Client: The target is a right-handed parallel beta-helix repeat-containing protein.

Target sequence: MAVTFDGNRSRITAGGVHNNNIGVMTLDSSTISNNESAMAGGINNRGRLVVINSTISNNRSNYSAGIEIRGVLTLTNSTVSGNAAREGGGLVVKLMVHNDGVSMSNTILAGNTAEEGPDCLGIVSSLGRNLIGIDSDCGFIPSEGDTMGTEAQPIDPRLGSLAANGGPTATNALLPGSPAIDASADGSCPPVDQRGVSRPRGSSCDIGAFER

Starting binder: MEFIARALLRKGGDYRVLKSTSEDGQEGEYDYDKEKMDALISYYPPETTARVVRFQLKSAVEEYYGNDDVEVELLSLDKDGDDYDFEFRVTVN

This is the structural model for those sequences.
């Protein structure tokens, strides 16, 4: 079910979405945007969270602006961009325990800002075909088809602003020349994008929540 | 408040185990997925492992004190094979 969590404020933590330590949650075709808190501006996950075909954008906090994980995350065909914090702009993995962690595929994690870990902090395992803007301060372990930028040579995902681009929830469109276009050549992808547009539109699926 | 924390990263069966002790009396034990942590140790220079451990300790201290204004500074890093000894200065504001 498509859901929007937009413009929420919390003084301490979990501006947009909170999933507790025994929680099991799926965010599908959803937008978590413009949320603000001292910690975990967008998503605070202590349980098991699946995110697919979703946009986490323009969230703000002092720490962990986009997604903060203390539990388990599976992140697929999603766009995490435009989030801003002092530490951990995009994806922040805290308090790793055995057999737990973050797995991601076909996802844009780029265009986030922070003084430390603009796109990610902590250990992140790739299942392939991800686009990482800046790998600084992140234990991102690359796999097949990943494209990774650095602080010195960041990757621009070439995303439009968060907007109504069709479908039930706002998205960041892929602009012409985006490195995410047709970039998931050997991966499986959902049959539609966040808007309900069939995938692939070109020769192969696009990376992220939006199929151009 | 300011104190020293020491952390030892070792092999422990099917895990990489981080054991920490600190001057404020805190003790911690954190099991990392062995495959992921070994890959990180192999792929990156030792300083990356230190940053991961630094962030782990920062998060743990934040949780313990209920305070998100915690700084953790690496003071020393000693690597012997895949075993790491760390010393950090922790500041809770």
């Amino acid at each position: 079910m498509a859901v929007t969590f937009d413009g929420n404020r919390s003084r301490i933590t979990a501006g947009g979405v909170h999933n507790n330590n025994i929680g099991v949650m799926t965010l599908d075709s959803s937008t978590i945007s413009n949320n603000e808190s001292a910690m975990a501006g967008g998503i605070n996950n202590r349980g098991r969270l699946v995110v697919i075909n979703s946009t986490i954008s323009n969230n703000r906090s002092n720490y962990s602006a986009g997604i903060e994980i203390r539990g388990v995350l599976t992140l697929t065909n999603s766009t995490v961009s435009g989030n801003a914090a002092r530490e951990g702009g995009g994806l922040v993995v805290k308090l790793m325990v055995h057999n737990d962690g973050v797995s991601m595929s076909n996802t844009i994690l780029a265009g986030n800002t922070a003084e430390e870990g603009p796109d990610c902090l902590g250990i992140v395992s790739s299942l392939g075909r991800n686009l990482i803007g800046i790998d600084s301060d992140c234990g991102f372990i690359p796999s097949e088809g990943d494209t990774m930028g650095t602080e010195a040579q960041p990757i621009d995902p070439r995303l439009g602003s968060l907007a109504a681009n069709g479908g039930p929830t706002a998205t960041n469109a892929l602009l012409p020349g985006s490195p995410a276009i047709d970039a998931s050549a050997d991966g499986s992808c959902p049959p539609v994008d966040q808007r309900g547009v069939s995938r692939p539109r070109g020769s192969s699926c696009d990376i992220g929540a939006f199929e151009r | 408040m300011e104190f020293i924390a020491r952390a030892l990263l070792r092999k422990g069966g099917d895990y990489r185990v981080l054991k920490s002790t600190s001057e404020d009396g805190q003790e911690g034990e954190y099991d990392y997925d062995k495959e992921k942590m070994d890959a990180l140790i192999s792929y990156y220079p030792p300083e990356t492992t230190a940053r991961v451990v630094r962030f782990q300790l920062k998060s743990a201290v934040e949780e313990y004190y209920g305070n998100d204004d915690v700084e953790v500074e690496l003071l020393s890093l000693d690597k012997d094979g895949d075993d790491y000894d760390f010393e950090f200065r922790v500041t809770v504001n």

Consultant: Every structure and change in binding discussed here is predicted, not measured.

Client: What does R51K/R54E do in the binder's second helix?

Consultant: The modelled interface holds level, so the starting design remains the baseline. K51 keeps the salt bridge R51 makes with the target's D137, while E54 loses the one to the target's E116. That pairing seems dispensable here.

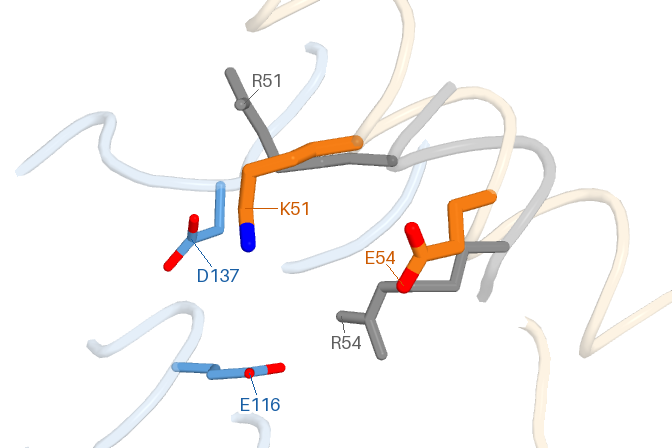
R51K/R54E is shown with target E116 and D137, with old side chains in gray, new ones in orange and target residues in blue. Here and below, any dashes link polar atoms that lie close in one sampled model; the discussion ignores those that don't recur across predictions.

Client: And Y32T, in the binder's third strand?

Consultant: There is no real change, and the edit is not kept. Y32 rests against the target's I123, whereas threonine only grazes its M96. The binder's Q56 shifts from target L95 to I123, which may compensate.

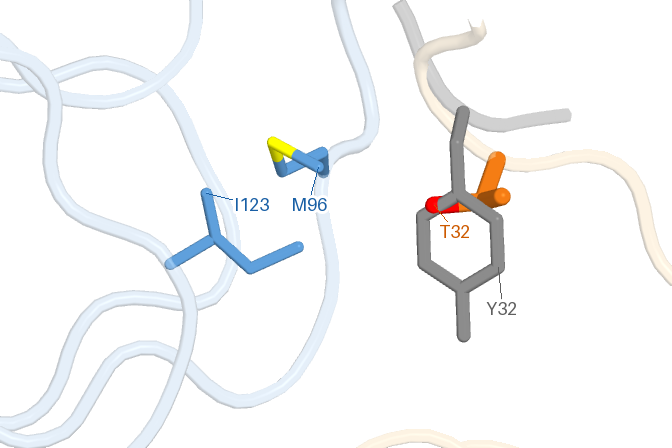
Y32T is shown with target M96 and I123.

Client: How does D31N/E62R fare?

Consultant: The modelled interface improves, and this becomes the baseline. In the second helix, E62 pairs with the target's K94; R62 instead bridges to its E87 and lies against its Y63, as suits a long, positive side chain. The binder's K58 also gains a bridge to target E116. Position 31, in the third strand, only brushes the target either way. The contacts point toward R62, but this round cannot separate the edits.

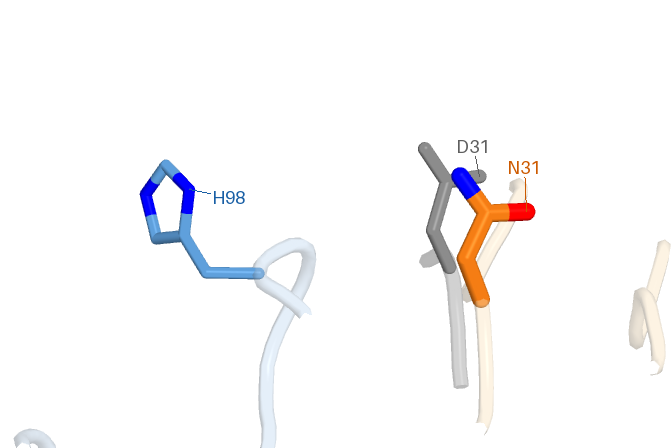
D31N is shown with target H98.

Client: What about Y43K, in the binder's first helix?

Consultant: It makes the modelled interface deteriorate, so the baseline stands. Tyrosine sits against the target's P142 and M148, and lysine keeps only P142. Losing the ring's nonpolar contact with nothing in return is a plausible cause.

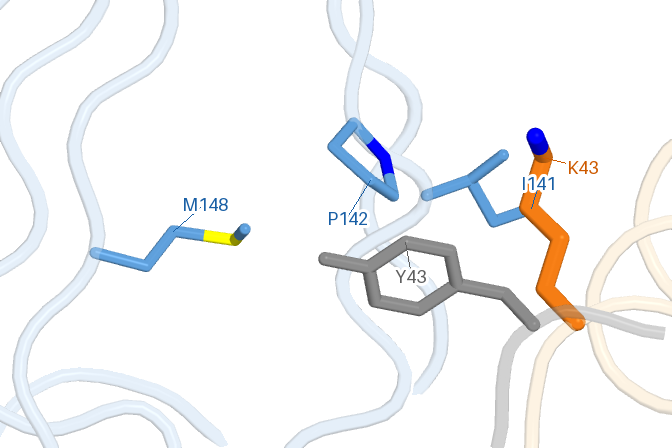
Y43K is shown with target I141, P142 and M148.

Client: What happens with Y30N/M37R?

Consultant: The modelled interface deteriorates sharply, and both edits are dropped. Y30 in the third strand and M37 in the first helix only skim the target's V97 and I123, respectively. The edited binder cannot be placed reliably, so contacts offer no explanation. The original residues might support the binder's own fold.

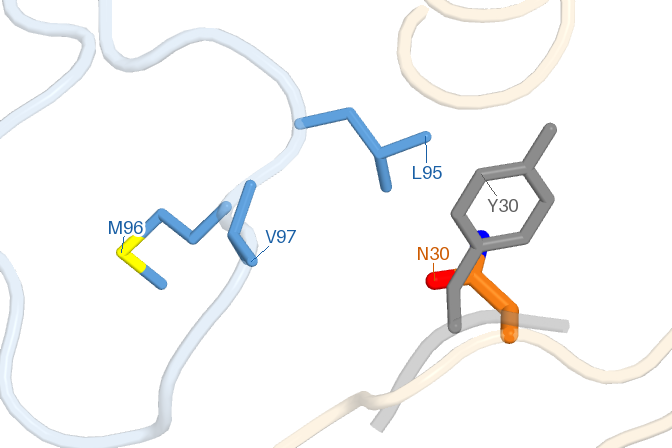
Y30N is shown with target L95, M96 and V97.

Client: And Y44R, in the loop after the binder's first helix?

Consultant: Here the modelled interface improves, and R44 joins the baseline. Arginine gives up tyrosine's packing against the target's F140, but keeps the hydrogen bond to that residue's backbone and adds a salt bridge to target D135. The new charge pair probably accounts for the gain.

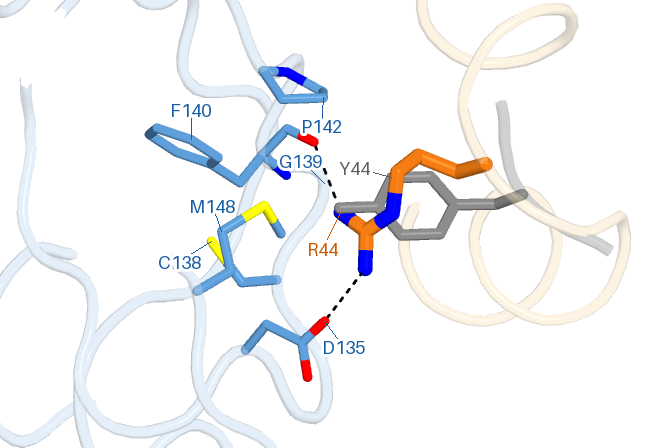
Y44R is shown with target residues including D135 and F140.

Client: What comes of Y32L/R44K?

Consultant: The modelled interface deteriorates, and neither edit is carried forward. K44 still reaches the target's D135 and the backbone of F140. L32 loses tyrosine's contact with target I123, and the binder's K36 loses a hydrogen bond to the backbone of target D100. Position 32 looks the likelier cause, though the edits come together.

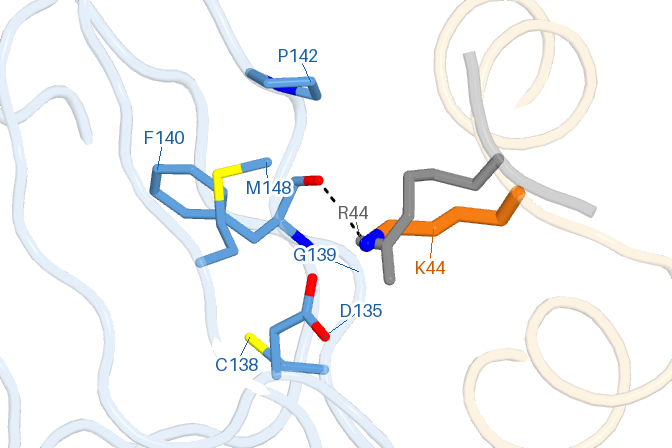
R44K is shown with target residues including D135 and F140.

Client: How does the round with Y43K/R62E go?

Consultant: With this pair the modelled interface deteriorates, leaving the baseline as it is. K43 adds a hydrogen bond to the backbone of the target's P142. E62 returns to target K94, abandoning E87 and Y63, and the binder's K58 loses its bridge to target E116. Those losses may outweigh the new bond.

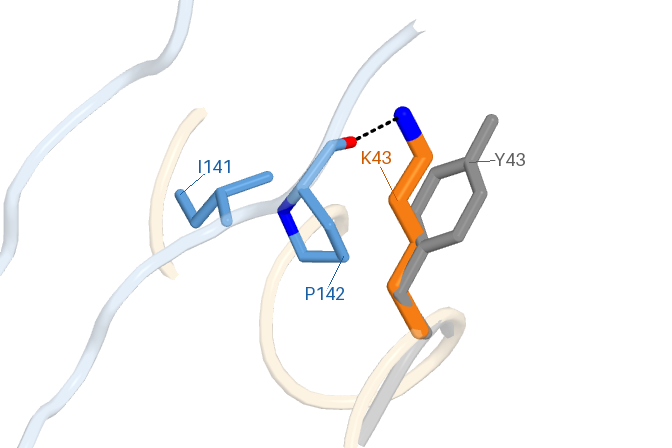
Y43K is shown with target I141 and P142.

Client: What about Y15E/L40F?

Consultant: The deterioration is large, and the pair is discarded. In the first helix, L40 nestles against the target's I123, G139 and I141. F40 misses I123, and the binder's A39 comes off I141, so the ring may be too bulky. Position 15, in the second strand, has no lasting target contact before or after, but an indirect effect of its new charge cannot be excluded.

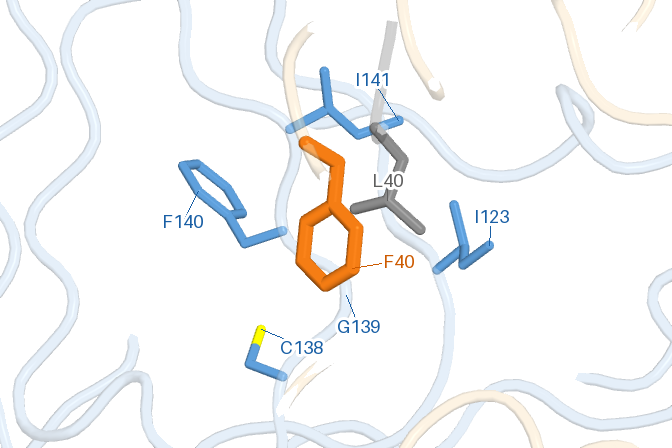
L40F is shown with target residues including I123, G139 and I141.

Client: What does Y43K do alone on the current baseline?

Consultant: The modelled interface improves, and K43 is kept. Like tyrosine, it lies against the target's P142, but it also hydrogen-bonds to that backbone. In the earlier round beside Y44, this edit makes no such bond and costs a contact with target M148; beside R44, Y43 already lacks that contact. Its value thus seems to depend on its neighbor. This also singles out R62E as the harmful part of Y43K/R62E.

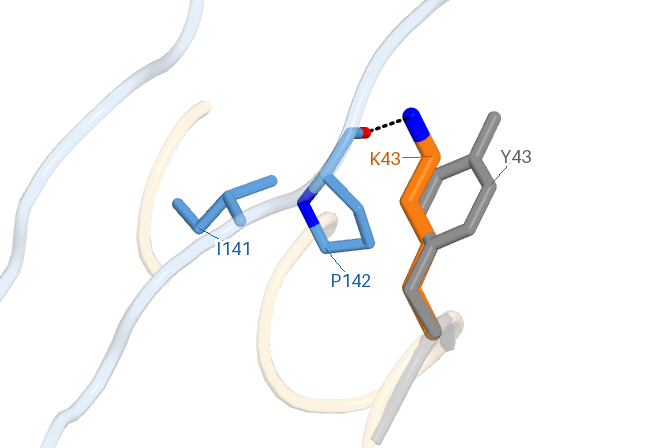
Y43K is shown with target I141 and P142.

Client: And Y32L by itself?

Consultant: The modelled interface deteriorates, so Y32 stays. Its ring now spans the target's L95 and I123, while leucine settles on neither. Being hydrophobic is apparently not enough, which supports the suspicion about Y32L in the earlier pair.

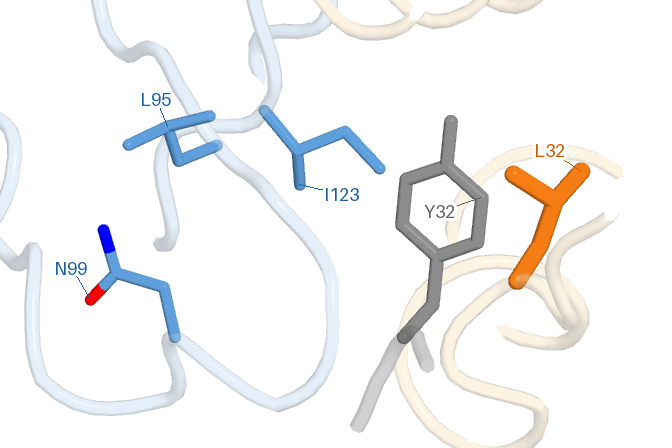
Y32L is shown with target L95, N99 and I123.

Client: What does S59R do in the binder's second helix?

Consultant: It leaves the modelled interface about the same and is not adopted. Serine hardly reaches the target's K94. Arginine lies against it, but brings a positive charge near both K94 and the target's R70, so packing and repulsion may cancel.

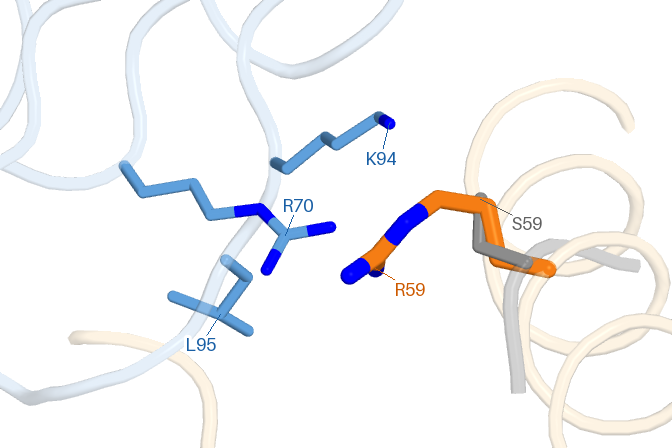
S59R is shown with target R70, K94 and L95.

Client: How about R62Y/D68W?

Consultant: The modelled interface is essentially unchanged, and the baseline stands. Neither new ring finds a stable partner, so both positions lose the target's Y63, and the bridge from R62 to target E87 goes too. Elsewhere, binder D69 pairs with target R86 and binder D33 meets target N99, perhaps making up the difference.

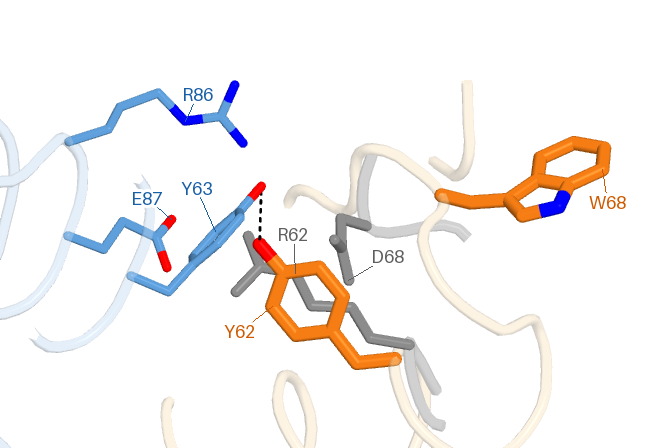
R62Y/D68W is shown with target Y63, R86 and E87.

Client: What is the result of Y32R?

Consultant: The modelled interface deteriorates, and the edit is set aside. Where tyrosine covers the target's L95 and I123, arginine only brushes L95 and M96. A flexible, charged side chain seems a poor match for that nonpolar patch.

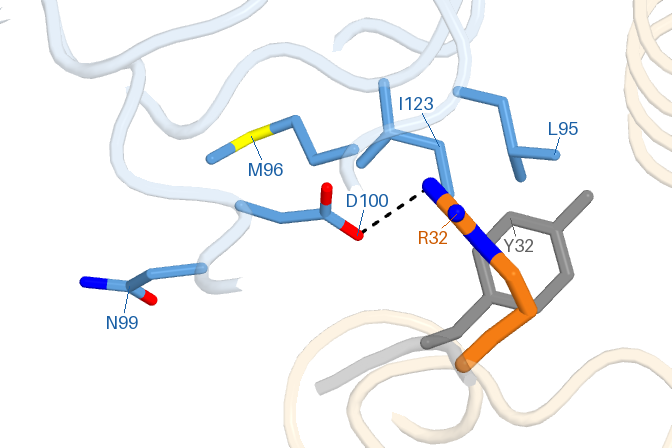
Y32R is shown with target residues including L95, M96 and I123.

Client: And Y15K?

Consultant: Little changes in the modelled interface, and Y15 remains. In this baseline, tyrosine touches and hydrogen-bonds to the target's H98. Lysine does neither, suggesting that this contact contributes little.

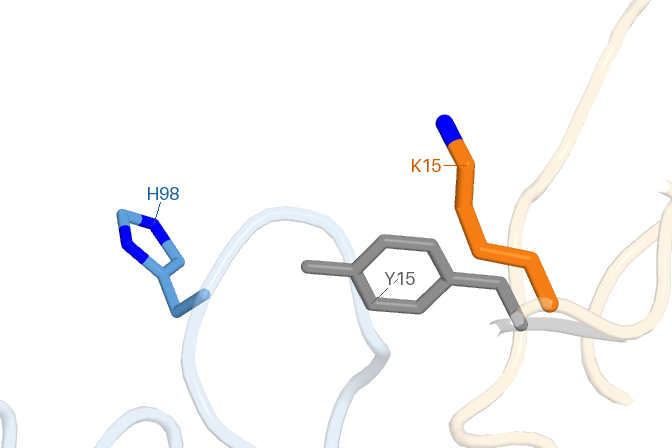
Y15K is shown with target H98.

Client: How does N31Q/F55I turn out?

Consultant: The modelled interface deteriorates, and neither edit is kept. From the second helix, F55 spreads across the target's V92, K94, L121 and G122, while isoleucine reaches only L121. The binder's R51 also loses its bridge to target D137. Position 31 stays marginal, so losing the broad ring is the likelier cause, though it is not isolated.

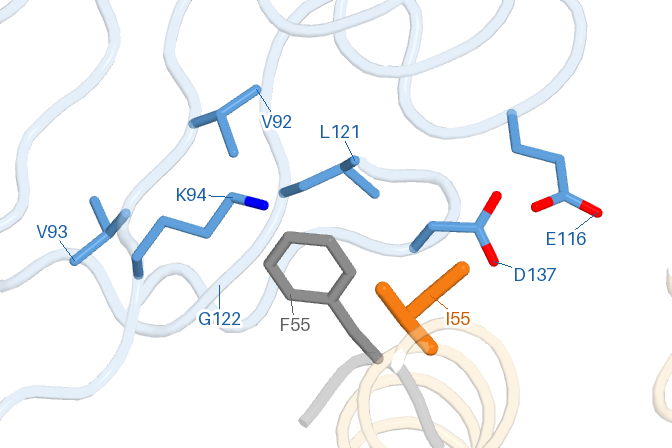
F55I is shown with target residues including V92, K94, L121 and G122.

Client: Which design is best overall?

Consultant: The one carrying D31N/Y43K/Y44R/E62R, whose modelled interface is confidently predicted and greatly improved over the start.

Final binder: MEFIARALLRKGGDYRVLKSTSEDGQEGEYNYDKEKMDALISKRPPETTARVVRFQLKSAVREYYGNDDVEVELLSLDKDGDDYDFEFRVTVN

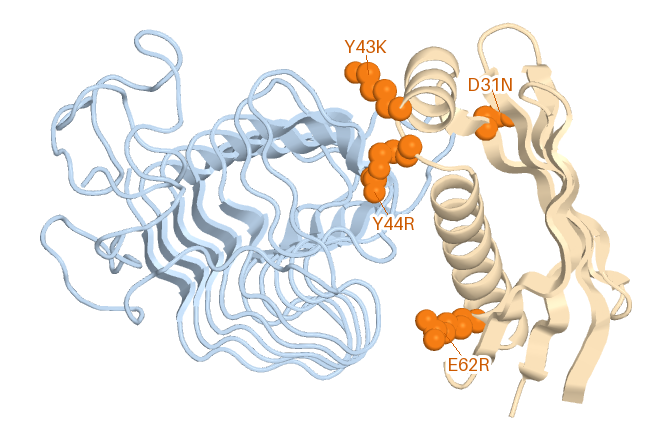
The whole final complex is shown with the target in pale blue, the binder in pale orange and side chains that differ from the start as orange spheres.

Client: So what does this target want from a binder?

Consultant: The predictions favor a nonpolar center bordered by positive side chains. In the center, they favor the binder's aromatic F55 against target V92, K94, L121 and G122, and its L40 against target G139 and I141, though both lessons come from paired edits. Tyrosine suits binder position 32, over target L95 and I123. Leucine and arginine do worse there, while threonine is tolerated in the starting design.

Around that center, they favor binder R44 reaching target D135 and the F140 backbone and, with R44 present, K43 bonding to the backbone of target P142. At binder position 62, arginine facing target E87 and Y63 is preferred to glutamate, although other contacts can apparently stand in for it. The binder's R51 and K58 meet further acidic residues on the target, D137, E87 and E116.

Positive charge near the target's R70 and K94 brings no predicted gain. The combinations most worth avoiding are Y15E/L40F and Y30N/M37R, the latter a warning that residues with little target contact may still matter.